# Side-chain swaps in a minibinder against a DUF2020 protein

The target is a DUF2020 domain-containing protein from Longimycelium tulufanense, or possibly one domain of it: MASPGERPTPPDTAAATAVELPAEPKPERDGPCPYLETKFVAEANGQKVGTVKVSADKPHPTCFFTGLDGKEQLRSRVYVGDPGVARELVDQAAPVSESSKAELTGGWKGGRMPTSNGSVFAVAKDGKAVVITSNQETTFKAQRIAQKVIAKLGL

The starting design is a 65-residue minibinder: DREYLARIIEKILIKIYDDFDDYRNRYGYRDYYWDDDYYRNTPLGQIDRLLARLFDLHYSIFYRR

Co-folded model of the target and the binder:
């Protein structure tokens, strides 16, 4: 059972934008976030929230929470669709080579890591992904928010 | 047992963080330190950062990808 040299990948396969990622979500409408209460975010992230914006994405918008100083405090992205895309969104947010394992009950898996602006906690299950980006350096705060998102949306 | 040790250490870290968070809330730091750059330079902000580093170290040791 030796398959030496079986390695050629056609350019079309390499360009298999099979991992064709959705556009980065942008803040397009005023909140509130339909699946995260502002009070809960302020308590879990430890900061008063100034404004909340949401993206146009369906079925669940990305939610953007900014402070009174106009700086982003927390971003909650929820993807529902292709399992390969969900995994790639997680790996893009928390690259395997730079992150630690993240797991939540119910089969959620992904990565967690500090970032230059705080931290990220990103997990996927089947065709669903939850990516929490926080200005707080501890990924545990982001984990609690991810758990709330999953519970609120029944994911 | 490595998995058992990992869970015990994580529970301890979470308890420490929750007690720290309770202390911070009792003294109104949410109302005084909403500027993240300022907060990071206070003693409590420095403790917050050290706790974050302990969590990160714990995850890097026991939860490698």
């Amino acid at each position: 059972m030796a398959s030496p040299g079986e390695r050629p990948t056609p350019p079309d396969t390499a360009a298999a934008t099979a991992v064709e990622l959705p556009a980065e979500p942008k803040p397009e409408r005023d909140g509130p976030c339909p699946y995260l209460e502002t009070k809960f975010v302020a308590e879990a992230n430890g900061q008063k929230v100034g404004t909340v914006k949401v993206s146009a994405d369906k079925p669940h918008p990305t939610c953007f929470f900014t402070g009174l100083d106009g700086k982003e405090q927390l971003r909650s992205r929820v993807y529902v669709g292709d399992p390969g895309v969900a995994r790639e969104l997680v790996d893009q947010a928390a690259p395997v080579s730079e992150s630690s394992k993240a797991e939540l009950t119910g089969g959620w898996k992904g990565g967690r890591m500090p970032t230059s602006n705080g931290s990220v906690f990103a997990v996927a299950k089947d065709g669903k992904a939850v990516v929490i980006t926080s200005n707080q350096e501890t990924t545990f705060k982001a984990q609690r928010i991810a758990q709330k998102v999953i519970a609120k949306l029944g994911l | 047992d490595r998995e058992y040790l990992a869970r015990i250490i994580e529970k301890i870290l979470i308890k420490i963080y929750d007690d720290f968070d309770d202390y911070r809330n009792r003294y109104g730091y949410r109302d005084y330190y909403w500027d993240d750059d300022y907060y990071r330079n206070t003693p409590l902000g420095q403790i917050d950062r050290l706790l974050a580093r302990l969590f990160d170290l714990h995850y890097s040791i026991f939860y490698r990808r």

The target site includes a loop running from N135 to T138 and a helix carrying T139, F140 and K141. Strand residues S100, K101, G111 and R112 lie along another stretch, with D91 and V96 nearby, while loops bearing Q47, K48, L68, D69 and K71 complete the surface. The binder brings four helices and a C-terminal tail to this site.

All structures and binding outcomes here are computed by a model, and none is measured. Each step makes one swap in the incumbent, the best design so far, and is compared with it.

## Step 1: A52L

Against this target, A52L is predicted to be favorable. In the binder's fourth helix, alanine rests against target E137 and T138, whereas the longer leucine reaches T138 and K141. The pose shifts, and binder D56 gains packing and a hydrogen bond with target T138, although binder D36 loses its hydrogen bond to target Q47. A fuller fit around T138 plausibly outweighs the losses, and L52 is carried forward.

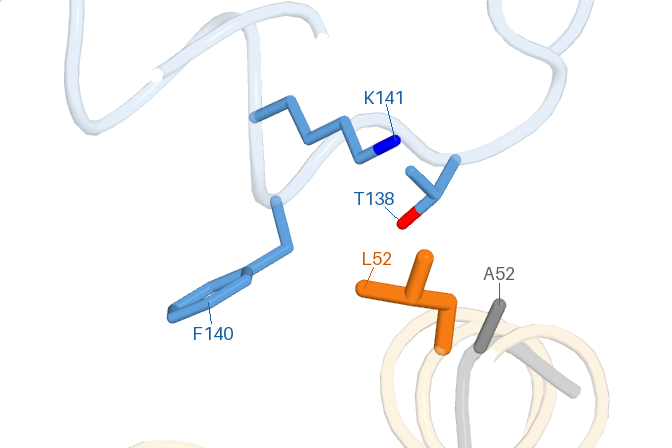
A52L beside target T138, F140 and K141, with the old binder laid onto the new pose, the old side chain gray, the new one orange and target residues blue. Only one of the repeated predictions is pictured each time, with dashes for its possible hydrogen bonds; the description keeps to bonds found in a majority of the models.

## Step 2: Y63H

The modelled outcome of Y63H for engagement of the target is a loss. Both residues at this tail position form a backbone hydrogen bond with target K101, but only tyrosine also packs against it. The smaller ring probably covers less of the lysine's hydrocarbon stem. Y63 stays.

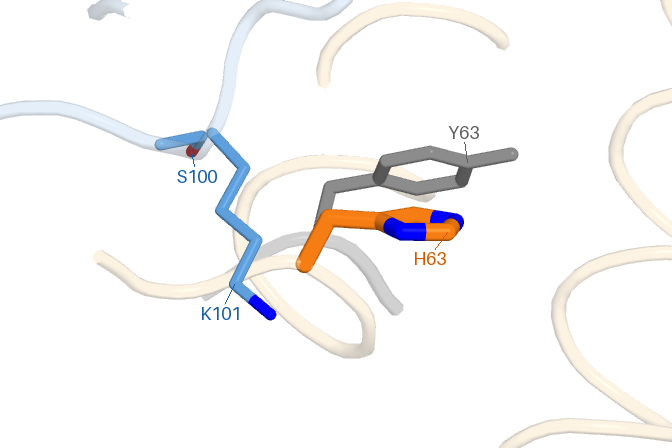
Y63H with target S100 and K101.

## Step 3: D56E

D56E registers as a possible no-op for predicted affinity. Glutamate reproduces aspartate's packing and hydrogen bonds with target T138 and T139, including the bond to the T139 backbone. Carboxylates suit the hydroxyls and backbone amides at the start of a helix, and this spot seems to accept either length. The incumbent keeps D56.

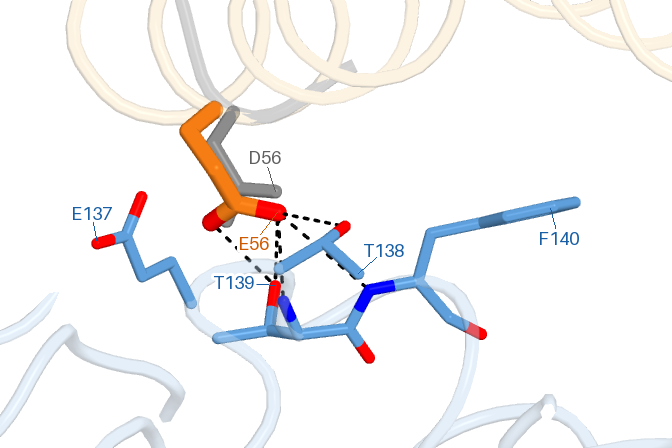
D56E with target E137, T138, T139 and F140.

## Step 4: I14V

Compared with the incumbent, the I14V variant is predicted to bind about equally well. In the binder's first helix, both branched hydrophobic residues lean on target F140, so isoleucine's extra carbon appears dispensable. With no gain from the swap, I14 remains.

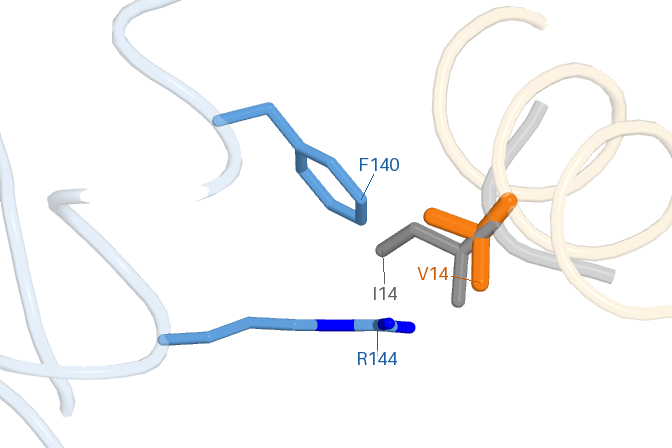
I14V with target F140 and R144.

## Step 5: D35E

For this binder, D35E is computed to be binding-neutral. The loop aspartate packs against target Q47 and hydrogen-bonds to it, while glutamate keeps only the packing. Next door, binder W34 trades a backbone hydrogen bond with target G46 for a hydrogen bond to target Q136, which may compensate. D35 is retained.

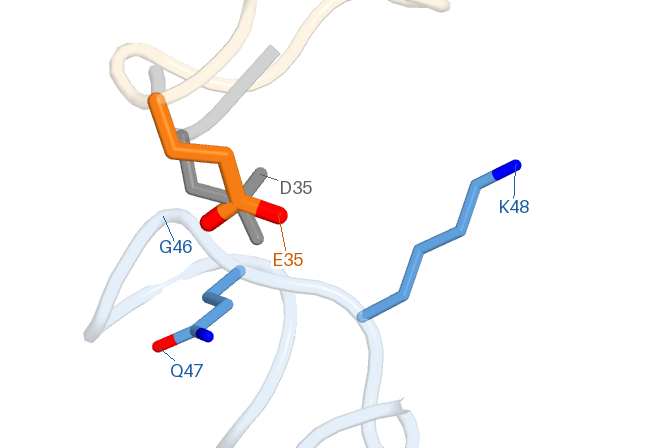
D35E with target G46, Q47 and K48.

## Step 6: R65S

R65S is predicted to be strongly unfavorable. The binder's terminal arginine forms a salt bridge with target D91, hydrogen-bonds to S99 and the A94 backbone, and lies against V96, S99, S100, K101 and G111. With serine, the model cannot place the binder confidently, which suggests that the long, charged side chain anchors the tail. The swap is dropped.

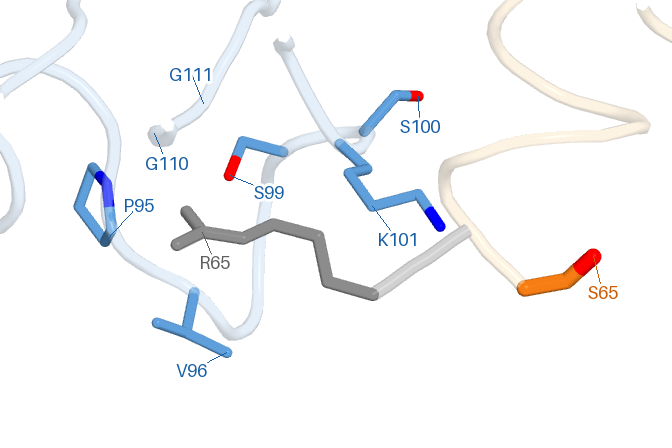
R65S laid onto the earlier design's pose, near target V96, S99, S100 and K101.

## Step 7: R65K

The predicted outcome of R65K is a large loss, and the binder's position on the target is uncertain. Lysine preserves the positive charge but lacks arginine's flat guanidinium group, which donates hydrogen bonds in several directions. Charge alone therefore seems insufficient among target D91, A94 and S99. R65 stays.

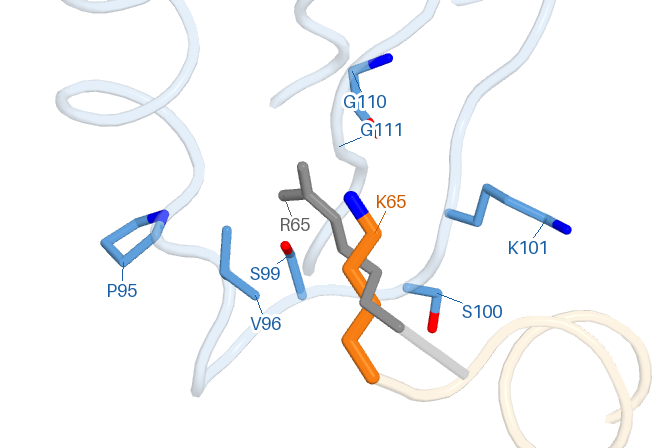
R65K laid onto the earlier design's pose, near target V96, S99, S100 and K101.

## Step 8: D36L

D36L brings a possible gain in predicted affinity. The aspartate in the binder's third helix has no lasting target contact in the incumbent, whereas leucine packs against target N135. Elsewhere, binder Y17 gains packing and a hydrogen bond with target K141, and binder W34 settles against target L68. Replacing an unpaired charge with a packing group likely helps, and L36 joins L52 in the incumbent.

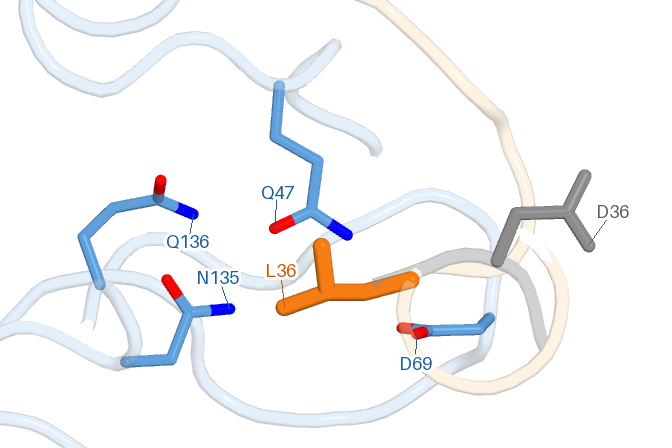
D36L near target Q47, D69, N135 and Q136, with the old binder laid onto the new pose.

## Step 9: R65S

Compared with the incumbent that now carries L36, the R65S variant is predicted to bind worse. This time it can be placed: serine touches target V96 and hydrogen-bonds to the backbone of S99 and K101. It lacks the D91 salt bridge and most of arginine's packing, which probably explains the deficit. R65 is kept.

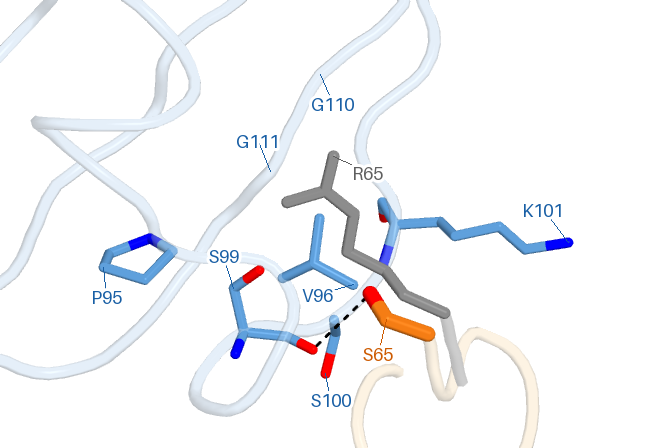
R65S with target V96, S99, S100 and K101.

## Step 10: W34E

W34E leaves predicted binding about where it was. Tryptophan in the binder's second helix packs against target L68, while glutamate instead forms a salt bridge with target K48. The new ion pair may offset the lost packing, as well as the lapsed contacts of binder Y17 with target K141 and binder D37 with target K71. W34 remains.

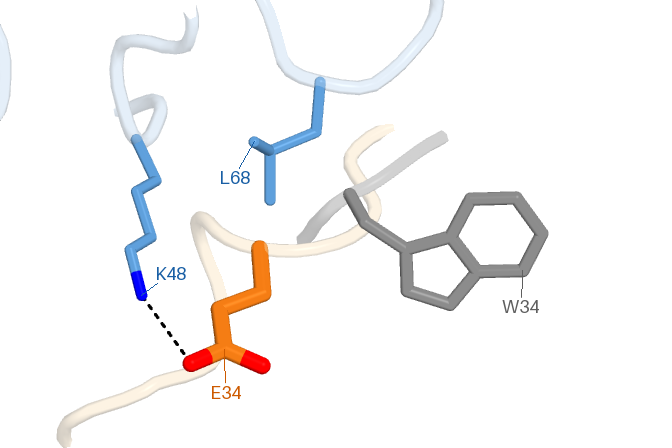
W34E with target K48 and L68.

## Step 11: D56Y

Against this target, D56Y is predicted to be highly unfavorable. Tyrosine reaches target P114 and the E137 backbone but gives up the hydrogen bonds to T138 and T139. Binder L52 also loses its packing on target K141. Since glutamate is tolerated here, the likely problem is a bulky ring where a carboxylate fits. D56 stays.

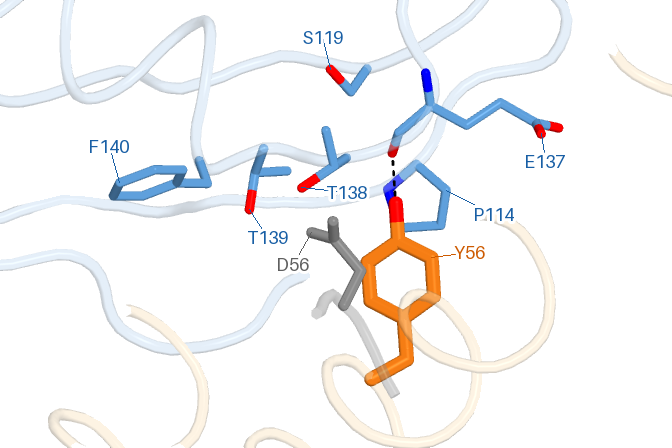
D56Y with target P114, E137, T138 and T139.

## Step 12: Y32Q

The computed outcome of Y32Q for engagement of the target is essentially no change. Tyrosine in the binder's second helix lies against target A42, Q47 and K48, while glutamine makes no persistent contact. That packing apparently contributes little, or is offset by a new hydrogen bond from binder R65 to the target G110 backbone. Y32 is retained.

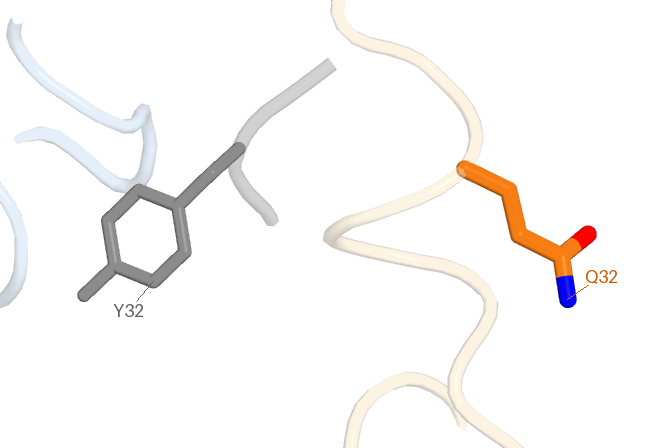
Y32Q, with the old binder laid onto the new pose and no target residue close enough to draw.

## Step 13: L36M

L36M carries a possible loss of predicted affinity. Methionine packs against target Q47 instead of N135, and the contacts of binder Y17 with target K141 and binder D37 with target K71 disappear. Those also lapse in W34E at no net cost, so they are not a full explanation. Leucine's branched shape may fit N135 better, and L36 stays.

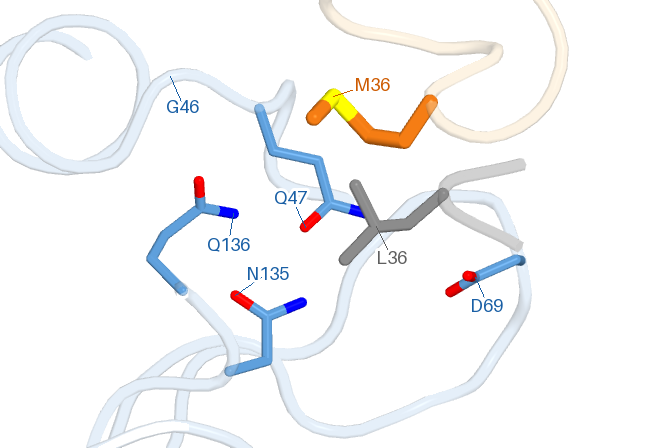
L36M with target Q47, D69, N135 and Q136.

## Step 14: H58N

Set against the incumbent, the H58N variant is predicted to bind better. Neither residue at this fourth-helix position holds a target contact, so local interactions do not explain the gain. The effect may be indirect: binder E3 acquires a salt bridge with target K101, despite nearing the like-charged target E103, and binder R65 hydrogen-bonds to the target G110 backbone. N58 is carried forward with L36 and L52.

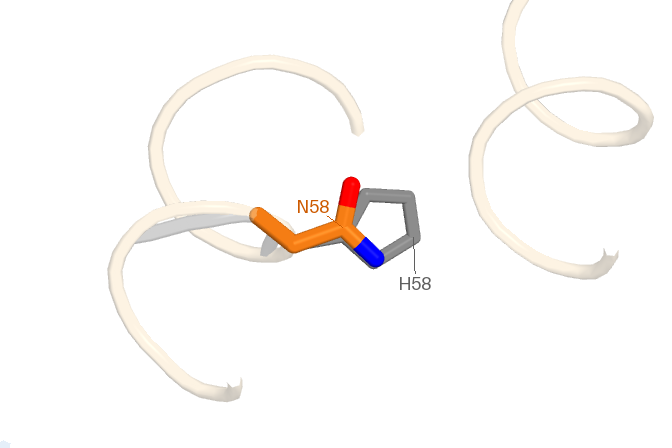
H58N, with no target residue close enough to draw.

## Step 15: Y59H

For this binder, Y59H is predicted to hinder binding severely. Both residues in the fourth helix pack against target R112 and hydrogen-bond to it, so the direct contacts leave the size of the loss unexplained. Tyrosine's larger ring may seat the helix better, and with histidine, binder Y17 moves from target K141 to F140. Y59 remains.

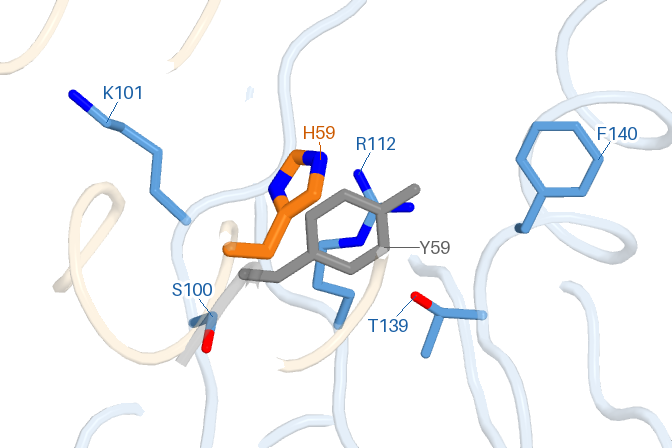
Y59H with target K101, R112, T139 and F140.

## Step 16: W34D

W34D has no appreciable effect on predicted binding. Like glutamate, aspartate exchanges the packing on target L68 for a salt bridge with target K48, and binder Y59 loses its hydrogen bond to target R112. Position 34 seems equally well served by an aromatic ring or an acid. The incumbent keeps W34.

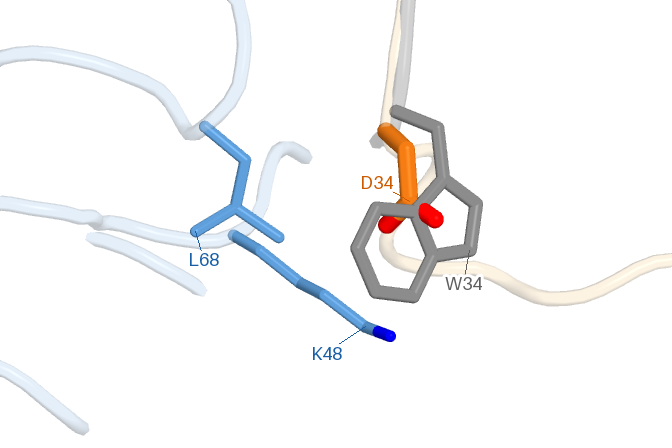
W34D with target K48 and L68.

## Step 17: E10R

The modelled outcome of E10R is a large loss. Glutamate in the binder's first helix only grazes target F140, and arginine finds no stable partner, so direct contacts explain little. The charge reversal may disturb the helix or sit poorly near a positively charged part of the target, and binder Y17 again leaves target K141 for F140. E10 is kept.

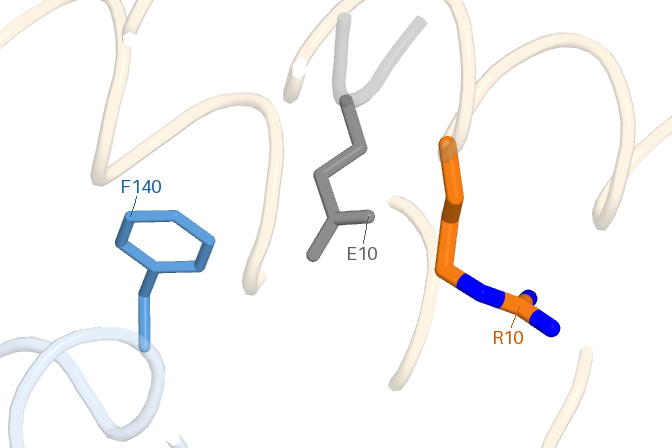
E10R with target F140.

## Step 18: L52A

L52A points to a steep drop in predicted affinity. Alanine still touches target T138 and regains E137, but binder D56 loses its packing and hydrogen bond with T138, and binder E3 loses its salt bridge with target K101. This reversal of step 1 supports the inference that leucine's bulk positions the fourth helix for D56. L52 stays.

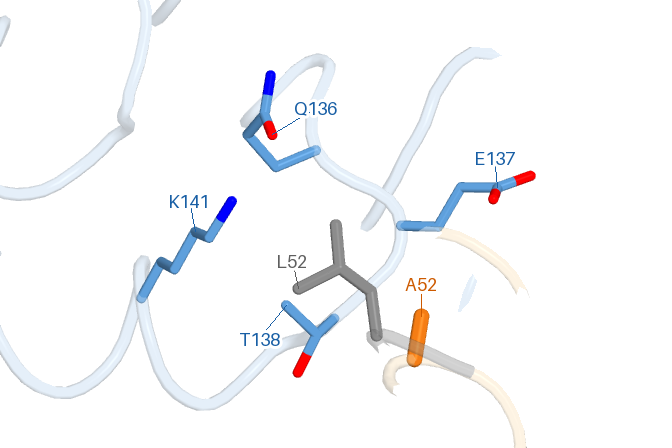
L52A with target Q136, E137, T138 and K141.

## Step 19: Y17R

Compared with the incumbent, the Y17R variant is predicted to bind far worse. Tyrosine in the binder's first helix packs against target K141 and hydrogen-bonds to it, while the arginine variant yields no reliable docked structure. A positive charge in place of a ring beside that lysine plausibly adds repulsion. Y17 is retained.

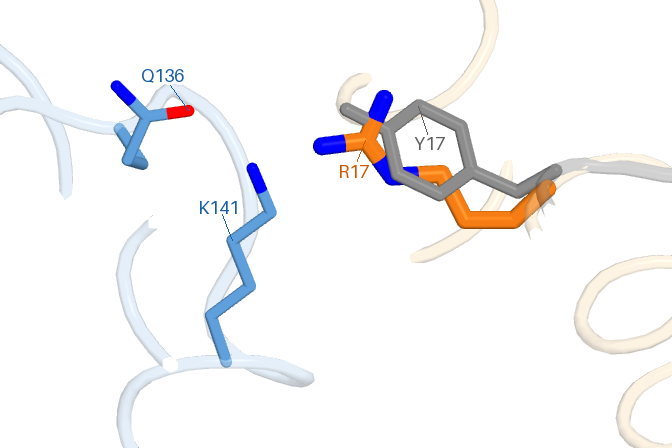
Y17R laid onto the earlier design's pose, near target Q136 and K141.

## The resulting design

The best design overall carries D36L+A52L+H58N. It is predicted to bind far better than the starting design, and its interface is modelled with confidence.

Its sequence is: DREYLARIIEKILIKIYDDFDDYRNRYGYRDYYWDLDYYRNTPLGQIDRLLLRLFDLNYSIFYRR

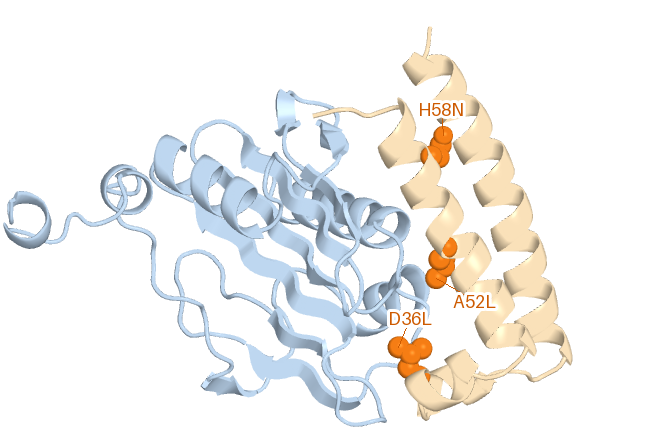
The final complex, with the target pale blue, the binder pale orange and the side chains that differ from the start as orange spheres.

## What this target wants from a binder

The predictions favor a binder whose fourth helix fits closely against target T138 and T139, with leucine at binder position 52 and a carboxylate, aspartate or glutamate, at 56. They also favor arginine at 65, reaching target D91 and the surface around V96 and S99. Tyrosines at binder positions 17, 59 and 63 suit the long basic side chains of target K141, R112 and K101, respectively, and leucine at 36 suits target N135. Asparagine is preferred to histidine at binder position 58, for reasons that remain unclear.

Other binder positions look more permissive. Position 14 accepts isoleucine or valine against target F140, 32 tolerates glutamine, 34 takes tryptophan or an acid, and 35 takes either acid.

The models argue against alanine at 52, tyrosine at 56, aspartate or methionine at 36, and arginine at 10 or 17. They also warn against swaps that preserve only a general property: histidine does not stand in for tyrosine at 59 or 63, and lysine does not stand in for arginine at 65.